Q: The target is a bacterial acylphosphatase: MAIKKKTVKVSHRAHVFYAGRVQGVGFRYTAEKIALEIGLVGWVKNLPDNRVEIVCEGSAVQIQKFLEGIKTSFLGPYIKKVTCNWEKPIGQFKDFSVEFCC

The starting antibody Fv is: VH: QVQLVQSGAEVKKPGASVKVSCKASGYTFTSYAMNWVRQATGQGLEWMGWIIPNNGDTGYAQKFQGRVTMTRNTSISTAYMELSSLRSEDTAVYYCARALNQIFLTLIGYWGQGTTVTVSS VL: QSVLTQPPSVSAAPGQKVTISCSGSSSLIGFNFVSWYQQLPGTAPKLLIYDNNKRASGIPDRFSGSKSGTSATLGITGLQTGDEADYYCGTTDLDDEPILVFGGGTKLTVL

In silico complex, binder last:
Amino acid sequence: MAIKKKTVKVSHRAHVFYAGRVQGVGFRYTAEKIALEIGLVGWVKNLPDNRVEIVCEGSAVQIQKFLEGIKTSFLGPYIKKVTCNWEKPIGQFKDFSVEFCC
Amino acid sequence: QVQLVQSGAEVKKPGASVKVSCKASGYTFTSYAMNWVRQATGQGLEWMGWIIPNNGDTGYAQKFQGRVTMTRNTSISTAYMELSSLRSEDTAVYYCARALNQIFLTLIGYWGQGTTVTVSS
Amino acid sequence: QSVLTQPPSVSAAPGQKVTISCSGSSSLIGFNFVSWYQQLPGTAPKLLIYDNNKRASGIPDRFSGSKSGTSATLGITGLQTGDEADYYCGTTDLDDEPILVFGGGTKLTVL
């Protein structure tokens, strides 16, 4: 038996913020589904200021596919602003999780 | 109002190095990848590589790997491309080119004015 | 190395329509977004079309893009003498690290 995780080549990290009507619309679960399908690691959470925050690590191409996947999903119309910062990877994530603030 | 202003023309001898600068304004410099593209006289566009200014990561075209170094100084919003071991076929106009958005590293949206580098014996 | 193929030149009269093709492999065009750049004589290139068919800011609607299979097409209607330029297609090779591949360019002459 093998419970195989997709192998993640961690060479990049993106720190992303979504503003708009992005909470309460299934954003976090949709982001998790896309990230797991691609094989990214990291997390997504709601912020107290009504934004959604994502940190993800993987290859640059995987991260780009993930972010484009969110933009072209049903979430796209709810997003008014995206900020994306490419950072040095930390390499400490093992999975992609939905995190719950407070 | 995005502006990319490049350093002036350079004349170099074979075997030398050249370092071209690209001063950015009108946007948050660290948020967008910077590409470098060159064009020899009467020739097409040739992509050289990208740099992510926020962390300094680079990706180089295989043809230039080992000869090109892309750097940046975030305090003055300036990107640099250095090409070493110059040959006559490196004579070209060199462009800095900013990504259109924060996500795609190589989708170019804005171009500098170009810097002519002439390598002559 | 990946190759995008464009015709070296095309020509048409003012007011007419012209198309410029860009052909490549499935891994270049079939699965990737295509962009188009205009380079007027003596100037830097400028973005015309991205994401196959989206016009960049300030680009008039007589410029259009499309993609079908492994071929992309730039269309220009209502040709003006000021459209005389070199036109390049570009795409990102997305297998591992993003790299940019340009077509060889097409010189448009407006007669």

A: All structures and binding changes here are computed predictions, with no measurement to confirm them.

Q: With each chain numbered sequentially, H: and L: marking the antibody's heavy and light chains, and target residues unprefixed, what does H:N55I do?

A: In CDR-H2, H:Asn55 lies against Glu87 and Lys88 and hydrogen-bonds with both. The swap is computed to be favorable and becomes the baseline, the best design so far. Isoleucine still touches both residues without those bonds, and H:Asp57 gains a hydrogen bond to Hisation-site neighbor His12. Nonpolar contact with their side-chain carbons may be worth more than the lost bonds.

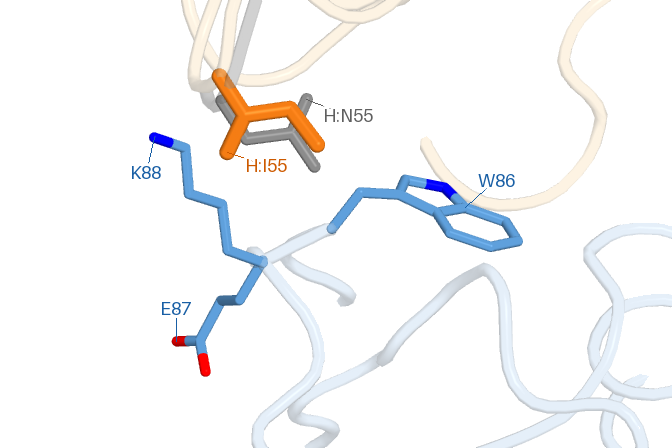
H:N55I near Trp86, Glu87 and Lys88, with the old side chain gray, the new one orange and target residues blue. Throughout, dashed lines are the polar contacts of just the one model drawn; some don't hold up in repeat predictions, and the text doesn't count them.

Q: What about L:D93H in CDR-L3?

A: L:Asp93 only grazes Val61. The prediction is neutral, so the baseline stays. Histidine just brushes Gln64, suggesting a peripheral position.

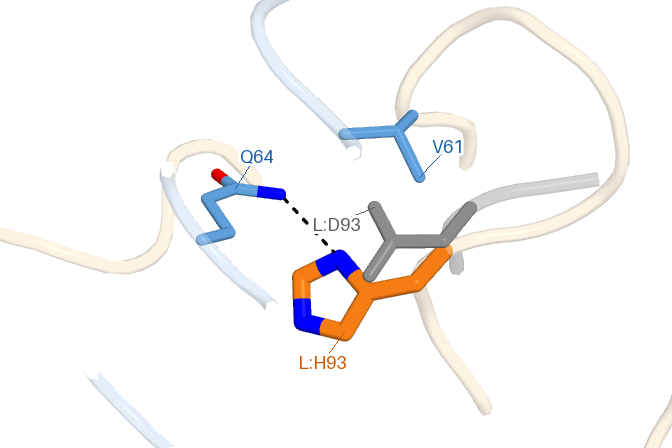
L:D93H beside Val61 and Gln64.

Q: How does H:I103V fare in CDR-H3?

A: H:Ile103 rests against Gln64, Leu67 and Cys84. This swap is computed to be strongly favorable and is carried forward. Valine contacts Leu67 and Val82, and its backbone hydrogen-bonds to Gln64. H:Trp50 now reaches Ala60, while H:Phe104 trades Gln64 for Leu67 and Lys71. A smaller side chain probably lets the loop settle more snugly.

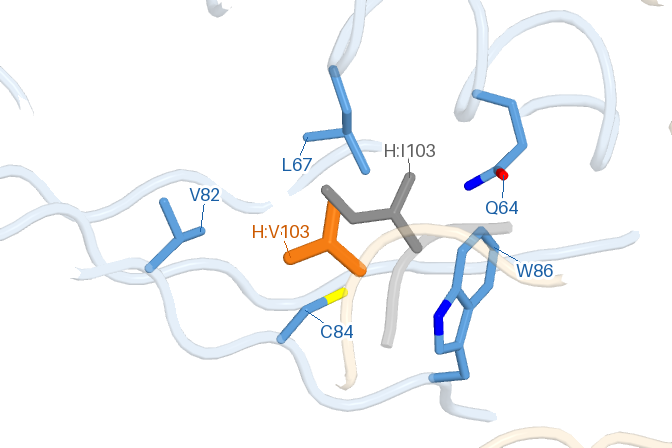
H:I103V among Gln64, Leu67, Val82, Cys84 and Trp86.

Q: And L:L94Y in CDR-L3?

A: L:Leu94 touches Gln64 and Lys65, with a backbone hydrogen bond to the latter. Predicted binding hardly changes, and leucine stays. Tyrosine adds Val61 but loses that bond, while H:Trp50 leaves Ala60 and H:Leu105 stops packing against Gln64. The gains and losses may cancel.

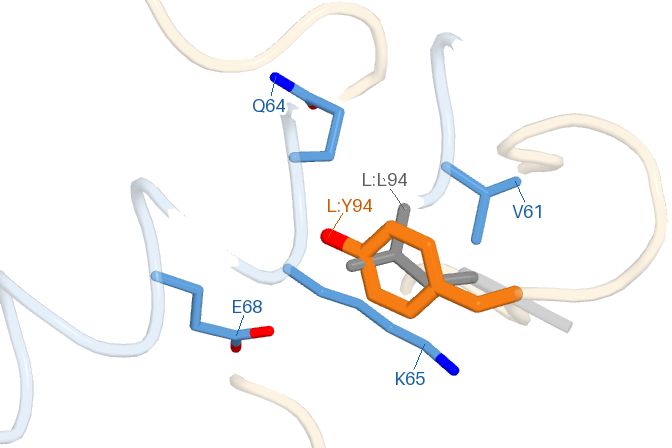
L:L94Y with Val61, Gln64, Lys65 and Glu68.

Q: What happens with H:Q102E in CDR-H3?

A: H:Gln102 sits against Cys84 and hydrogen-bonds to that residue's backbone, while its own backbone bonds to Trp86. The round is computed to be neutral, leaving the baseline alone. Glutamate preserves these interactions and also touches Thr83, so shape and hydrogen bonding seem more important than charge here.

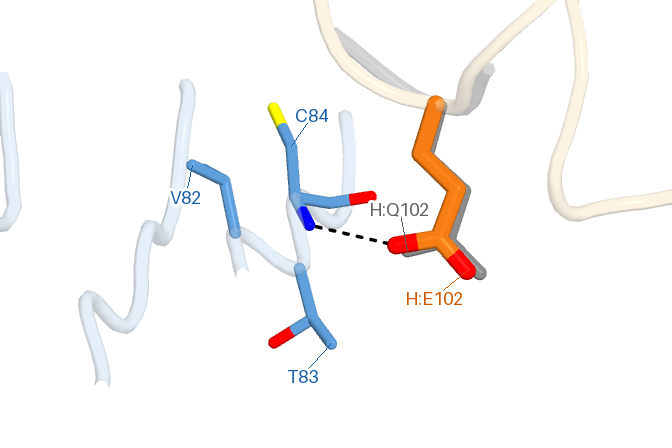
H:Q102E alongside Val82, Thr83 and Cys84.

Q: And H:L105T, in the same loop?

A: H:Leu105 contacts Gln64 and Trp86, and its backbone hydrogen-bonds to Gln64. Threonine is computed to be strongly unfavorable and is dropped. It still touches Trp86 and bonds to Gln64, but no longer packs against the glutamine. The H:Val103 bond to Gln64 and the H:Trp50 contact with Ala60 also disappear. Leucine's nonpolar bulk likely braces the surrounding interface.

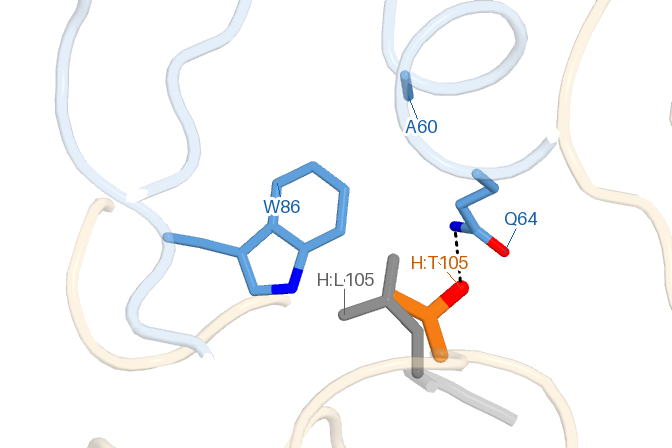
H:L105T near Ala60, Gln64 and Trp86.

Q: What does H:I52D do in CDR-H2?

A: H:Ile52 leans on Trp86. The computed effect is strongly unfavorable, so isoleucine remains. The variant cannot be placed reliably, which leaves its contacts unknown. One plausible cost is burying a charge where a hydrophobic side chain meets the tryptophan ring.

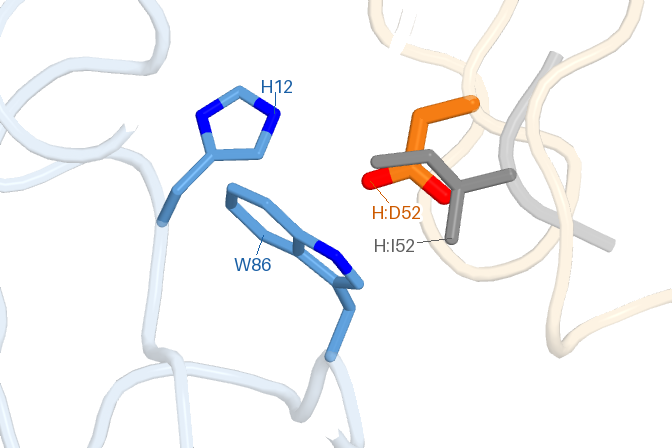
H:I52D with His12 and Trp86.

Q: How does H:I55E compare with the baseline?

A: H:Ile55 lies along Glu87 and Lys88. Glutamate is computed to be unfavorable and is not kept. It touches only Glu87, where like charges may repel. Of the residues tried here, the nonpolar one appears to fit best.

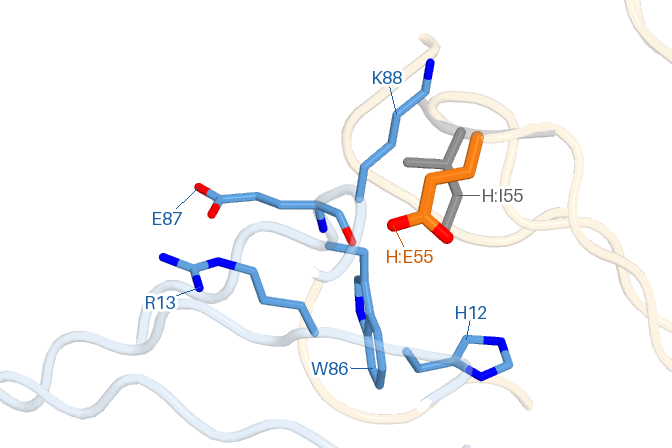
H:I55E near His12, Arg13, Trp86, Glu87 and Lys88.

Q: What about L:P98V in CDR-L3?

A: L:Pro98 meets Ala60 and Val61 on the target's helix. Computed to be favorable, this swap joins the baseline. Valine keeps those contacts and adds Gln64, and L:Leu94 now touches Val61. Replacing the rigid proline may let the loop follow the helix more closely.

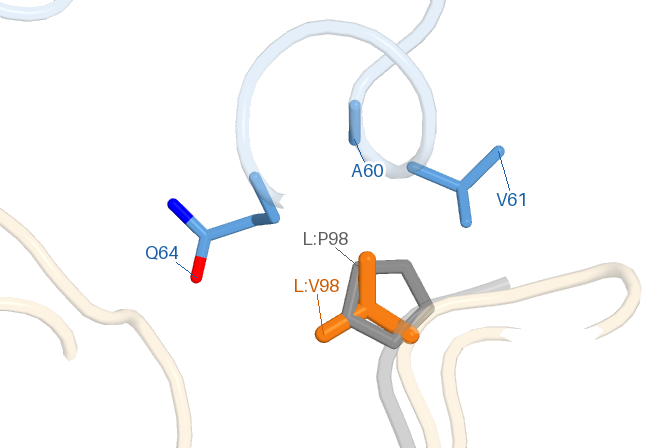
L:P98V against Ala60, Val61 and Gln64.

Q: What comes of the paired swaps L:F31N/L:V98H?

A: L:Phe31 in CDR-L1 skims Glu68, while L:Val98 contacts Ala60, Val61 and Gln64. Together the swaps are computed to be strongly unfavorable, and neither is retained. Asparagine likewise skims Glu68. Histidine touches Val61 and Gln64 and hydrogen-bonds to the Val61 backbone, but loses Ala60, while L:Leu94 loses Val61. Histidine may be too bulky or polar for this patch, though neither swap can be blamed alone.

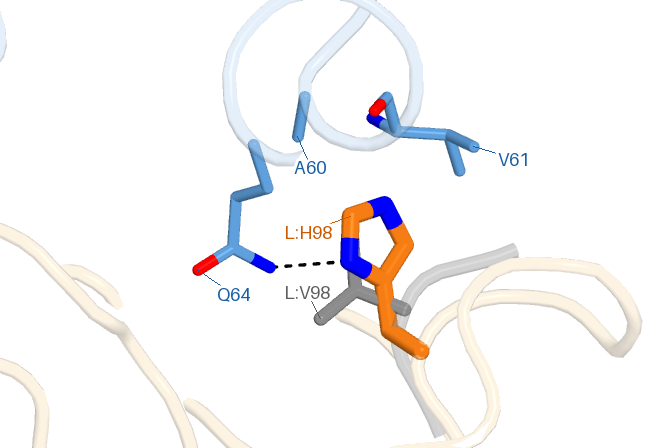
L:V98H with Ala60, Val61 and Gln64.

Q: And H:F104I in CDR-H3?

A: H:Phe104 spans Leu67, Glu68 and Lys71. The prediction is unfavorable, so the baseline holds. Isoleucine reaches only Glu68, and packing is lost between H:Trp50 and Ala60, H:Leu105 and Gln64, and L:Leu94 and Val61. The broad ring probably helps seat the antibody along the helix.

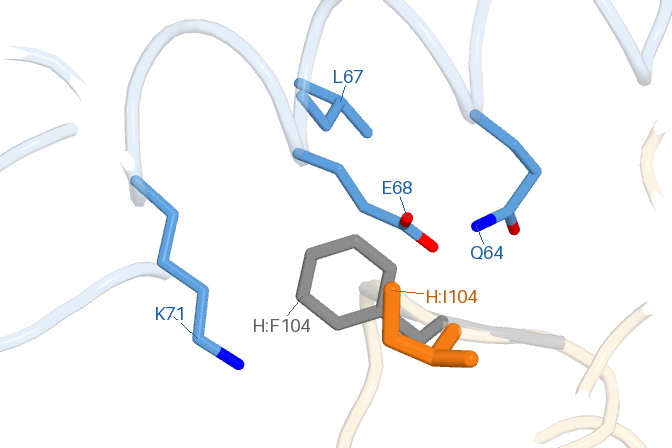
H:F104I beside Gln64, Leu67, Glu68 and Lys71.

Q: What does H:D57L do in CDR-H2?

A: In this baseline, H:Asp57 makes only glancing contact with Ser11 and His12. Leucine is computed to be neutral and is not adopted. It rests on His12 and H:Ile55 gains Trp86, but L:Leu94 loses Val61, possibly offsetting those gains.

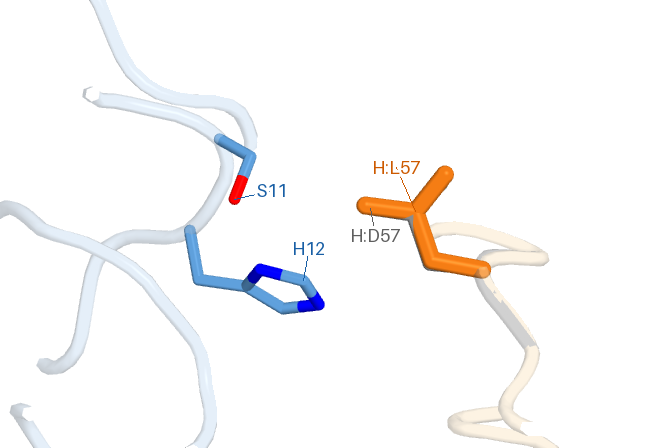
H:D57L near Ser11 and His12.

Q: How about nearby H:N54S?

A: H:Asn54 hydrogen-bonds to the Trp86 backbone. No appreciable change is predicted, and asparagine stays. Serine makes the same bond, so either small polar residue seems adequate.

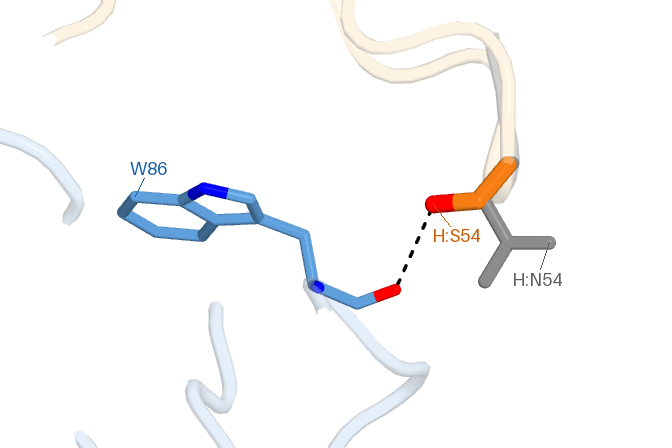
H:N54S next to Trp86.

Q: What happens with L:L94V?

A: L:Leu94 touches Val61, Gln64 and Lys65. This round is computed to be unfavorable, and the swap is set aside. Valine retains only Lys65. Since the larger tyrosine is tolerated in an earlier baseline, the position appears to need reach.

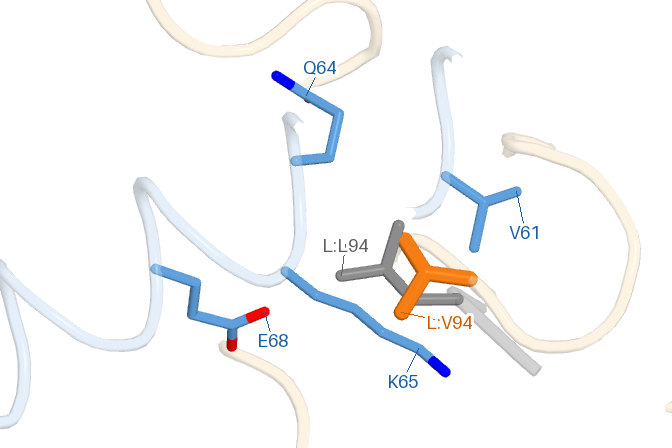
L:L94V among Val61, Gln64, Lys65 and Glu68.

Q: And H:D57S/H:V103T?

A: H:Asp57 grazes Ser11 and His12, while H:Val103 contacts Leu67 and Val82 and bonds to Gln64 through its backbone. The pair is computed to be favorable, and both enter the baseline. Serine rests against His12 and hydrogen-bonds to it. Threonine keeps valine's interactions and adds Cys84. A closer fit at either site could explain the gain, but their contributions cannot be separated.

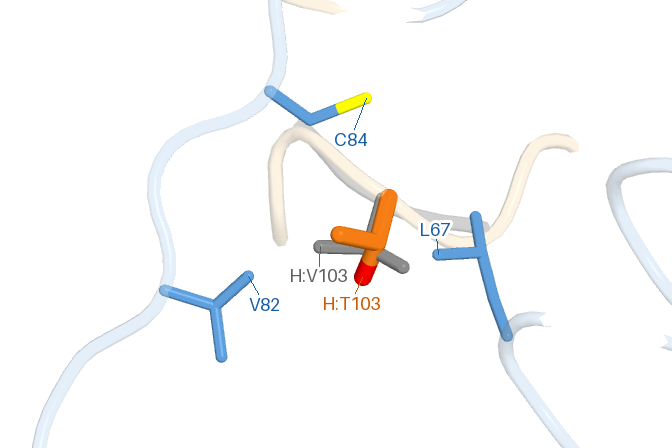
H:V103T with Leu67, Val82 and Cys84.

Q: Which design ranks highest overall?

A: The one carrying H:N55I/H:D57S/H:I103T/L:P98V is computed to be far more favorable than the start, with a confidently modelled interface. Its sequence is: VH: QVQLVQSGAEVKKPGASVKVSCKASGYTFTSYAMNWVRQATGQGLEWMGWIIPNIGSTGYAQKFQGRVTMTRNTSISTAYMELSSLRSEDTAVYYCARALNQTFLTLIGYWGQGTTVTVSS VL: QSVLTQPPSVSAAPGQKVTISCSGSSSLIGFNFVSWYQQLPGTAPKLLIYDNNKRASGIPDRFSGSKSGTSATLGITGLQTGDEADYYCGTTDLDDEVILVFGGGTKLTVL

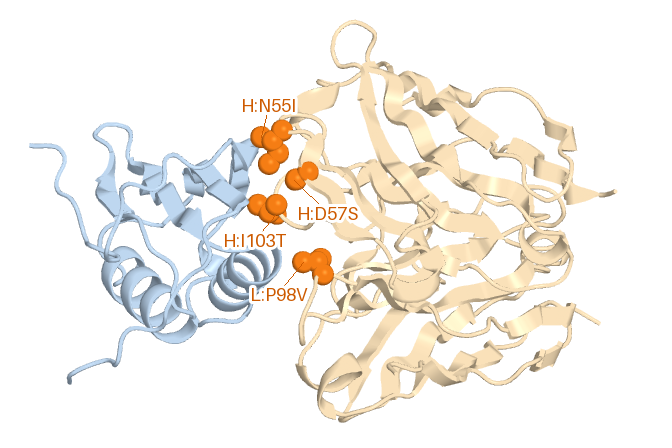
The final complex, with the target pale blue, the binder pale orange and side chains differing from the start as orange spheres.

Q: What does this target want from a binder?

A: The predictions favor close packing across the helix from Ala60 to Thr72 and the stretch from Val82 to Lys88. CDR-H3 bridges them, with a compact branched residue at H:103, an aromatic ring at H:104 and leucine at H:105. Glutamine or glutamate at H:102 supplies a hydrogen bond to the strand's backbone.

In CDR-H2, they favor nonpolar side chains at H:52 and H:55, covering Trp86 through Lys88, and accept asparagine or serine at H:54. Serine at H:57 is supported only together with threonine at H:103. On the light chain, valine at L:98 and at least leucine's reach at L:94 suit the helix around Val61 and Gln64.

The predictions argue against acidic residues at H:52 or H:55, smaller side chains at H:104, H:105 or L:94, and the combination L:F31N/L:V98H.